# Designing a minibinder for a Bacillus cupin

The target was a cupin type-2 domain-containing protein from Bacillus.

Target sequence: MTTEQKVQELYFPQAKKREWDNGVIQYSTVRGDTEVLISHVPPHTIIEPHEHPEAQIGIVLKGELQMTVGQSTQLLTPLESAYIAPPFVPHGASNLTDEEVIAIDIKRLKDGEEYTAPPTYFLDIFKTRDLLPGMEVTFFLWRTGWSL

Starting binder: RLLADDLNVDVLVLPVRRDGGLLLSFIIVTVEGDPDAYLRPVDIPGVDDDTSMDEIDDILEDIAEDEDAEWIVDIIEEVLEEIRRR

Predicted complex (target, then binder):
Amino acid sequence: MTTEQKVQELYFPQAKKREWDNGVIQYSTVRGDTEVLISHVPPHTIIEPHEHPEAQIGIVLKGELQMTVGQSTQLLTPLESAYIAPPFVPHGASNLTDEEVIAIDIKRLKDGEEYTAPPTYFLDIFKTRDLLPGMEVTFFLWRTGWSL
Amino acid sequence: RLLADDLNVDVLVLPVRRDGGLLLSFIIVTVEGDPDAYLRPVDIPGVDDDTSMDEIDDILEDIAEDEDAEWIVDIIEEVLEEIRRR
Repeated sequence: MTTEQKVQELYFPQAKKREWDNGVIQYSTVRGDTEVLISHVPPHTIIEPHEHPEAQIGIVLKGELQMTVGQSTQLLTPLESAYIAPPFVPHGASNLTDEEVIAIDIKRLKDGEEYTAPPTYFLDIFKTRDLLPGMEVTFFLWRTGWSL
Repeated sequence: RLLADDLNVDVLVLPVRRDGGLLLSFIIVTVEGDPDAYLRPVDIPGVDDDTSMDEIDDILEDIAEDEDAEWIVDIIEEVLEEIRRR
């Protein structure tokens, strides 16, 4: 099974893969001016801070990711923590652990739209609804026990 | 065997709505003990481009409260079958 076939089986057929020099692998789907990214961050990997016009929110699905937005740094834990990087605010990340991190990010660019910065760049996963301009994102989490 | 052997499964449903239209909906499943996250685009039952986020929240709460939530059960079972194939 090739890496591309594994992606199609785990995520979705239209995801496009990008491999970065630091070992990060990203899978991307774009619709209109919105991009959804799934990132695999190898152990002991640093993603250098960068900035862009797109506002971006994200959460961690597996593992723990040290996230920096502006001058604030916080450890993101799976399915509990979210971040928001407003337009042009530098943001970077580090996987300081011995395990892979899987994260999902949503990026959006909309020209001419006013952006009101949130009071903090880090929040509970359930408080992301109105953080991106002209967009509503919500996370509905159902936690269950399953008998095999 | 029922000795605390239940497998924890987390299901995260992610509707993304933009400018009054539903842009994307994803379901993400993680299973205790499995290193991967299983994510795919989905059509949420009863949801279309005109369904508001408040209505989507209500629909998802109703699905989660239904013991026979076939849609979610089918997705979880498909993920568990995928794990067994490995």

Every structure and effect described here came from computer modelling of the complex, not from measurement.

## The paired strands

In round 1, the binder mutation V11L probably decreased predicted affinity. V11, in the binder's first strand, had shared a backbone hydrogen bond with target W142 and rested against it. The variant could not be placed reliably, but leucine reaches further than valine and favors strands less, so it may have fitted poorly. The starting design remained the reference, the best design so far.

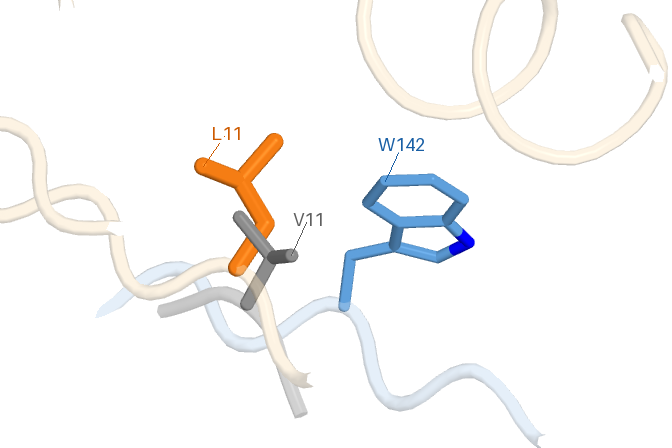
V11L beside target W142, with the old side chain in gray, the new one in orange and the target in blue. Only one of the repeated predictions is pictured each time, with dashes for its possible hydrogen bonds; only those that persist from model to model count as bonds in the text.

Round 2 combined V11Y/R17W, and the predicted effect was strongly negative. Both first-strand residues had made backbone hydrogen bonds, V11 with target W142 and R17 with target E136. No dependable pose emerged. Tyrosine, like leucine, may have been too large for position 11, although the new tryptophan could also have been responsible.

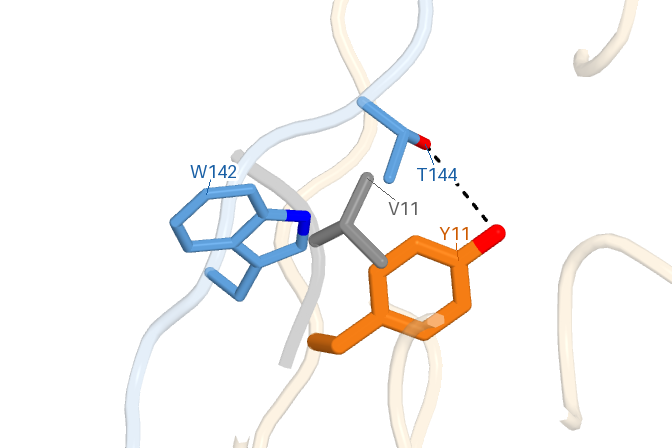
V11Y with target W142 and T144.

In round 3, L12F was predicted to impair binding severely. Binder L12, also in the first strand, had nestled against target F139 and L141. The new contacts were uncertain, but a rigid ring may not have fitted where the smaller leucine did, even though both are hydrophobic.

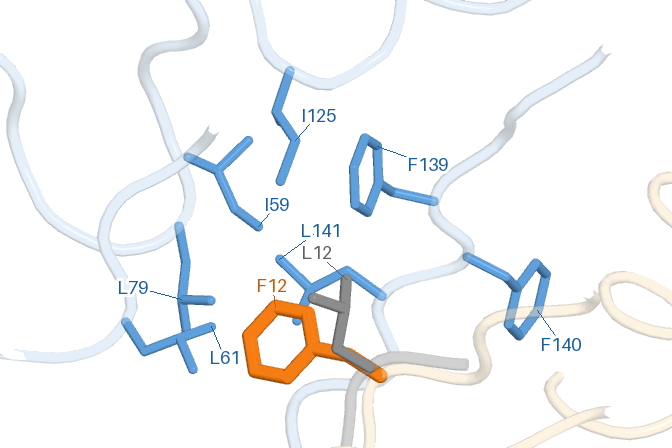
L12F laid onto the reference pose, with nearby target residues including F139 and L141.

## Across the binder's sheet

Predicted affinity decreased sharply with P41V in round 4. Binder P41, in the third strand, had lain against target F12, and the variant had no convincing placement. Valine remains nonpolar but lacks the ring that restrains proline's backbone, so local shape may have mattered.

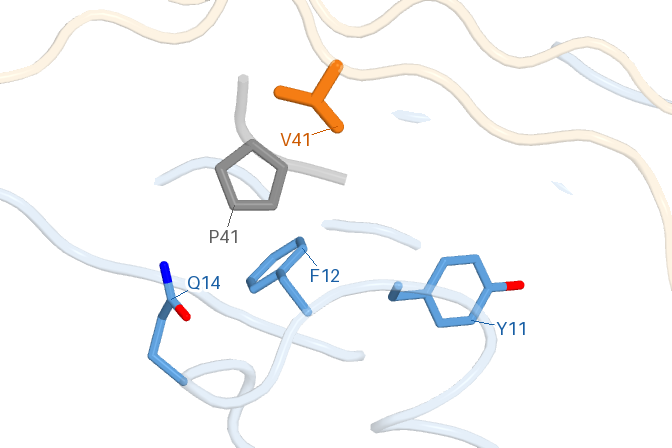
P41V overlaid on the reference pose near target Y11, F12 and Q14.

Round 5 introduced T30D, with a large negative predicted effect. T30, in the binder's second strand, had leaned on target K62. An aspartate might seem a natural partner for lysine, yet no trustworthy pose resulted. One possible reason is the cost of stripping water from a charge in a closely packed site.

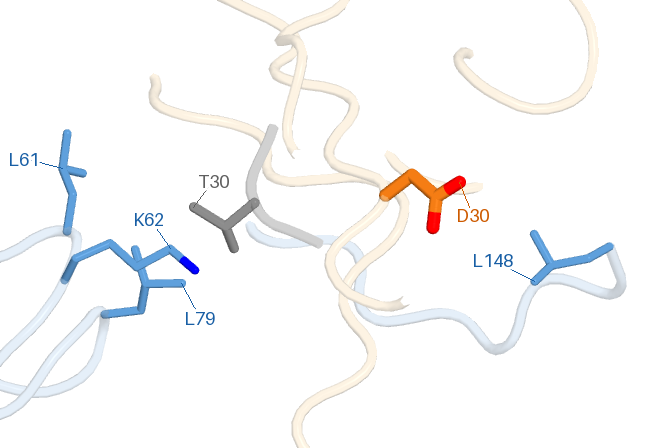
T30D laid onto the reference pose among target L61, K62, L79 and L148.

The pair L23A/L39Y, in round 6, greatly decreased predicted affinity. Binder L23, in the second strand, had touched target R31 and T34 and hydrogen-bonded to R31 through its backbone. Binder L39, in the third, had met target F12 and I38. Alanine may have left a gap, or tyrosine caused crowding, but the variant's pose was unresolved and neither mutation was tested alone.

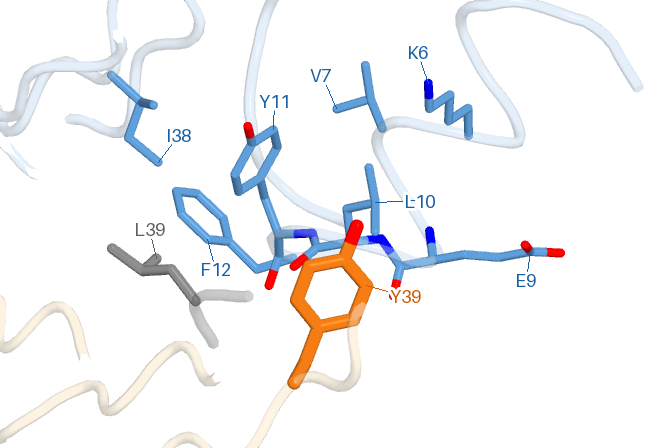
L39Y overlaid on the reference pose, with target residues including L10, F12 and I38.

In round 7, V9A/D34A was predicted to impair binding heavily. Binder V9, in the first strand, had paired with the backbone of target T144 and contacted target W146, while binder loop residue D34 had made a backbone hydrogen bond to target K62. Alanine can retain such bonds, so lost side-chain packing or altered loop shape were plausible causes, though no reliable structure showed either.

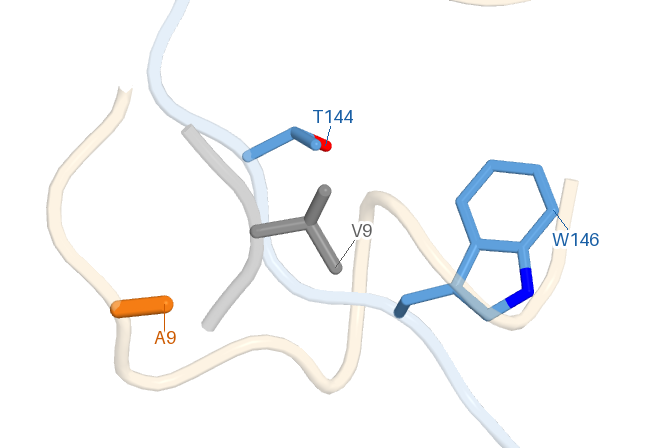
V9A laid onto the reference pose beside target T144 and W146.

Round 8 tested V13I/R84M, and predicted affinity decreased steeply. Binder V13 had joined the first strand to the backbone of target F140, whereas binder R84, in the second helix, had only grazed target L148. The variant's position was uncertain, and the old contacts did not explain so large a loss.

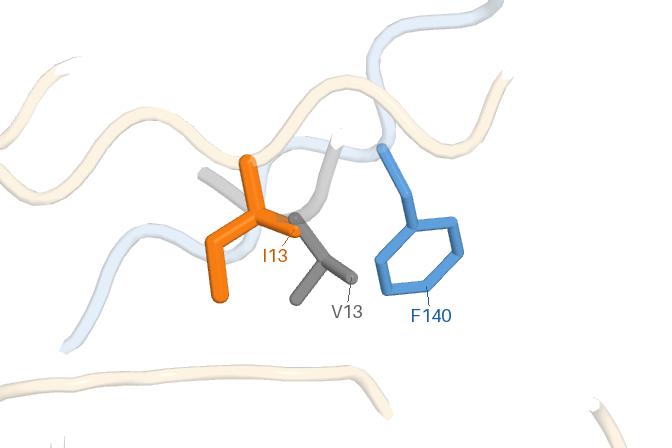
V13I overlaid on the reference pose next to target F140.

## Around the target's arginines

In round 9, R18D/L24M greatly increased predicted affinity. Binder R18, at the end of the first strand, had formed a salt bridge with target D33 but also pressed against the like-charged target R108. The new aspartate only brushed target R108, G134 and M135. In the binder's second strand, M24 kept leucine's contact with target R31 and also reached target V36.

Elsewhere, binder R17 gained a salt bridge with target E136, binder V13 met target W142, and binder V9 added a hydrogen bond to target T144, while binder P15, M53 and A64 lost some packing. Relief of charge repulsion, the reach of a flexible methionine, or both may have outweighed the losses. This double mutant became the reference.

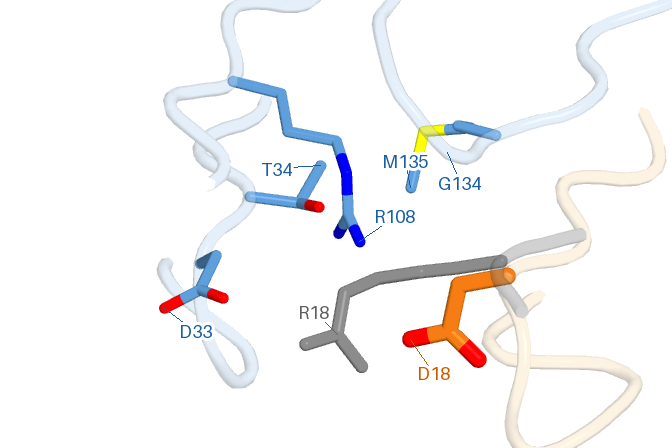
R18D with target D33, T34, R108, G134 and M135.

Against the new reference, L7R/M53I had a strongly negative predicted effect in round 10. Binder L7, in the first strand, had paired with the backbone of target W146 and touched target L148. Binder M53, in the first helix, had spanned target R129, E136 and T138. No credible pose was found; a charge at a nonpolar contact or a shorter, branched helix residue could each have contributed.

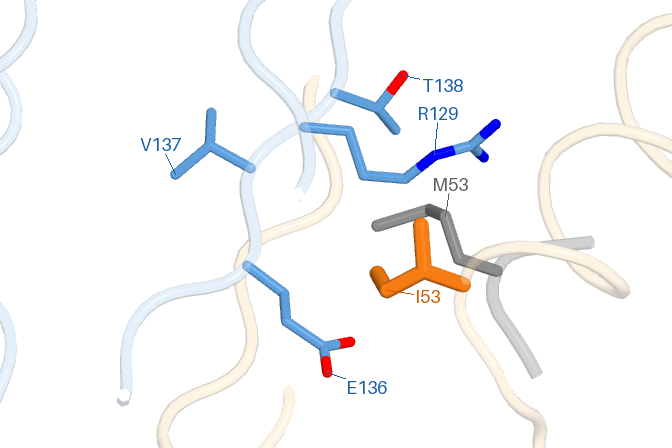
M53I with target R129, E136, V137 and T138.

D10L, in round 11, was predicted to impair binding greatly. Binder D10, in the first strand, had contacted target L79 and formed a salt bridge with target R143. Leucine kept only the L79 contact. The pose shifted, and binder D5, D6 and L7 lost their hydrogen bonds to target L148, S147 and W146, respectively. This suggested that the charge pair had helped hold the strands in alignment.

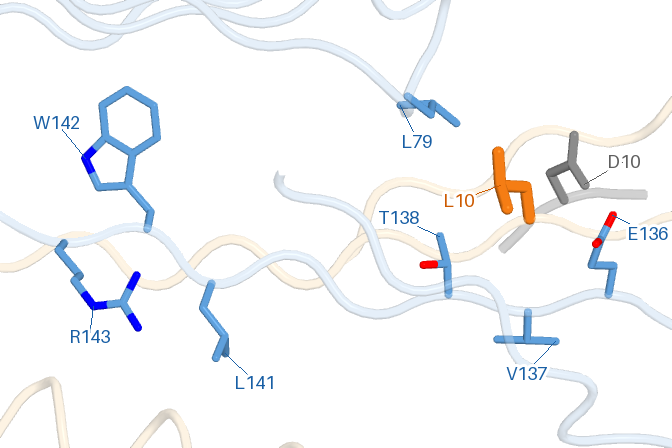
D10L with target residues including L79, L141, W142 and R143.

## The flanking loop, helices and strand ends

Round 12 brought D34S/E61D and a large decrease in predicted affinity. The binder adopted a different pose, in which the backbone of its loop residue 34 bonded to target R108 instead of K62. Binder E61, in the first helix, had no consistent partner in the reference, and the aspartate only skimmed target F12. These contacts did not reveal which mutation caused the move.

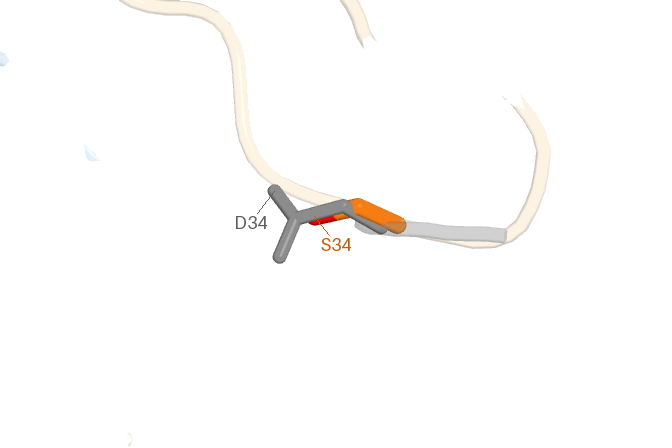
D34S with the old binder laid onto the new pose and no target residue close enough to draw.

For I28T/I76F in round 13, the predicted effect was severely negative. Binder I28, in the second strand, had rested on target L61, and binder I76, in the second helix, on target W146. The variant could not be positioned with confidence. Threonine offers less nonpolar surface and phenylalanine needs more room, so either might have spoiled a close fit.

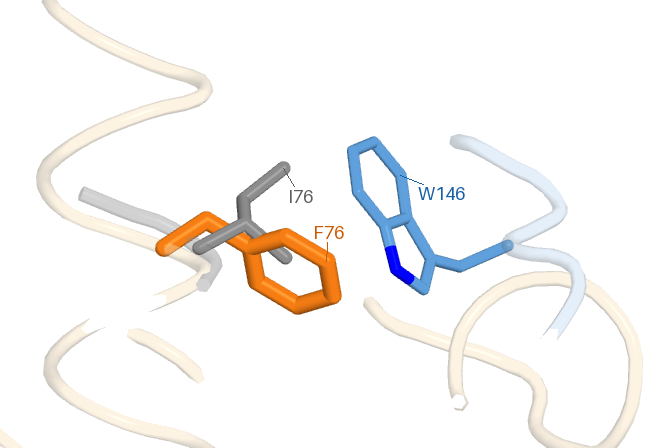
I76F laid onto the reference pose beside target W146.

In round 14, V16I was predicted to improve binding. The isoleucine, in the binder's first strand, touched target M135 and V137 just as valine had, and its extra carbon may have filled this nonpolar site better while keeping a branched shape suited to strands. Binder M24 also gained contact with target T34, although binder L14 lost target I106 and binder D36 approached the like-charged target E100. V16I was carried forward into the reference.

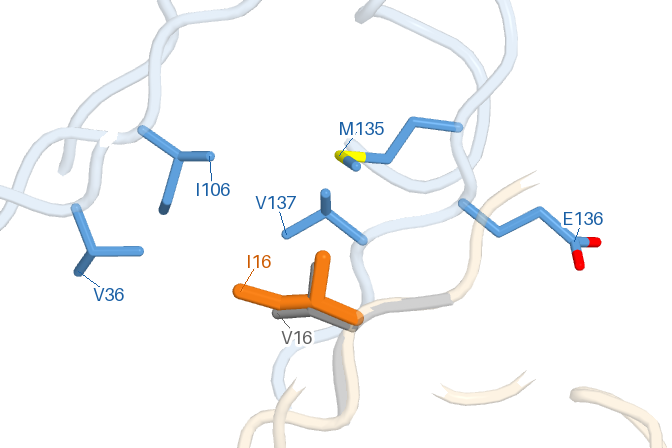
V16I with target V36, I106, M135, E136 and V137.

With E61F in round 15, predicted affinity decreased. The glutamate in the binder's first helix had lacked a steady contact, and phenylalanine scarcely reached target F140. Binder L14 and I16 gained packing with target I106, and binder P15 with target T138. However, binder D6 and V9 lost hydrogen bonds to target S147 and T144, and binder V13 left target W142. The ring apparently offered too little to offset these losses.

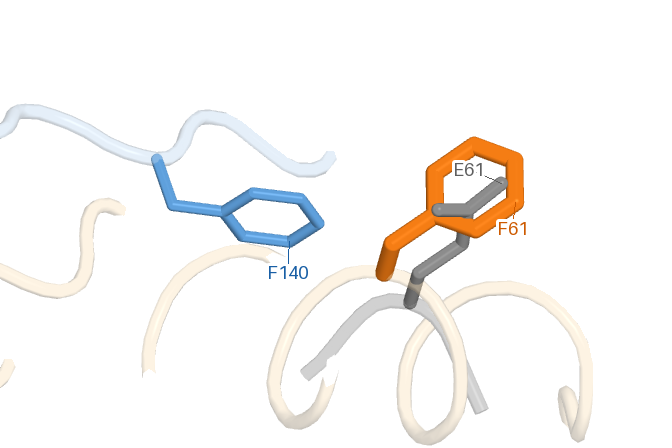
E61F with target F140.

In round 16, L7A/A37V was predicted to impair binding severely. Binder L7 had bonded to the backbone of target W146 and lain against target L148, while binder loop residue A37 had sat against target L61 and I102. The variant gave no reliable pose. Shortening the leucine may have removed useful packing, or valine may have crowded a site sized for alanine.

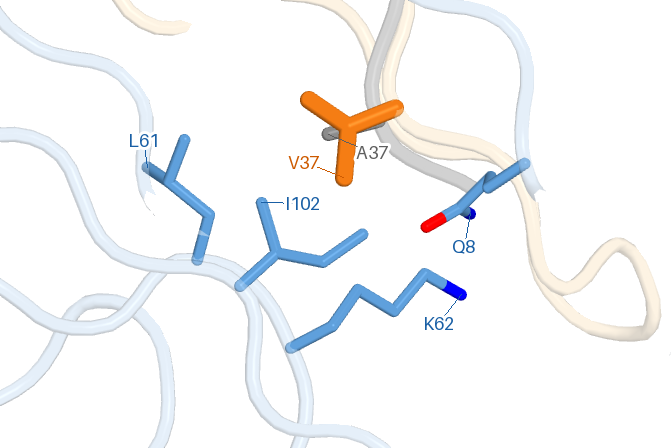
A37V with target Q8, L61, K62 and I102.

## The interface as a whole

The best design was that of round 14, carrying V16I/R18D/L24M. Its predicted affinity was far higher than the starting binder's, and its interface was modelled with confidence.

Final binder: RLLADDLNVDVLVLPIRDDGGLLMSFIIVTVEGDPDAYLRPVDIPGVDDDTSMDEIDDILEDIAEDEDAEWIVDIIEEVLEEIRRR

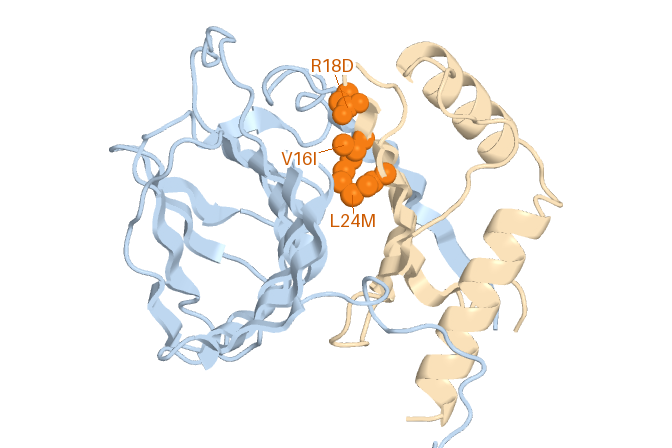
The whole final complex, with the target in pale blue, the binder in pale orange and the side chains that differ from the start as orange spheres.

The predictions favored a binder whose first strand paired with the target's backbone from E136 to W146. Along that strand, they preferred valine at binder position 11, leucine at 12, aspartate at 10 opposite target R143, and isoleucine at 16 against target M135 and V137. Aspartate at binder position 18, near target R108, and methionine at 24, against target R31, T34 and V36, were favored as a pair.

Around the strand, the predictions favored keeping binder T30 and P41. The nonpolar binder residues L7, V9, V13, L23, I28, A37, L39, M53 and I76 also carried contacts, but they were changed only in double mutants, so their individual importance remained uncertain. The changes to avoid, by these predictions, were extra bulk at binder positions 11 and 12, aspartate at 30, valine at 41, phenylalanine at 61, and loss of the salt bridge to target R143.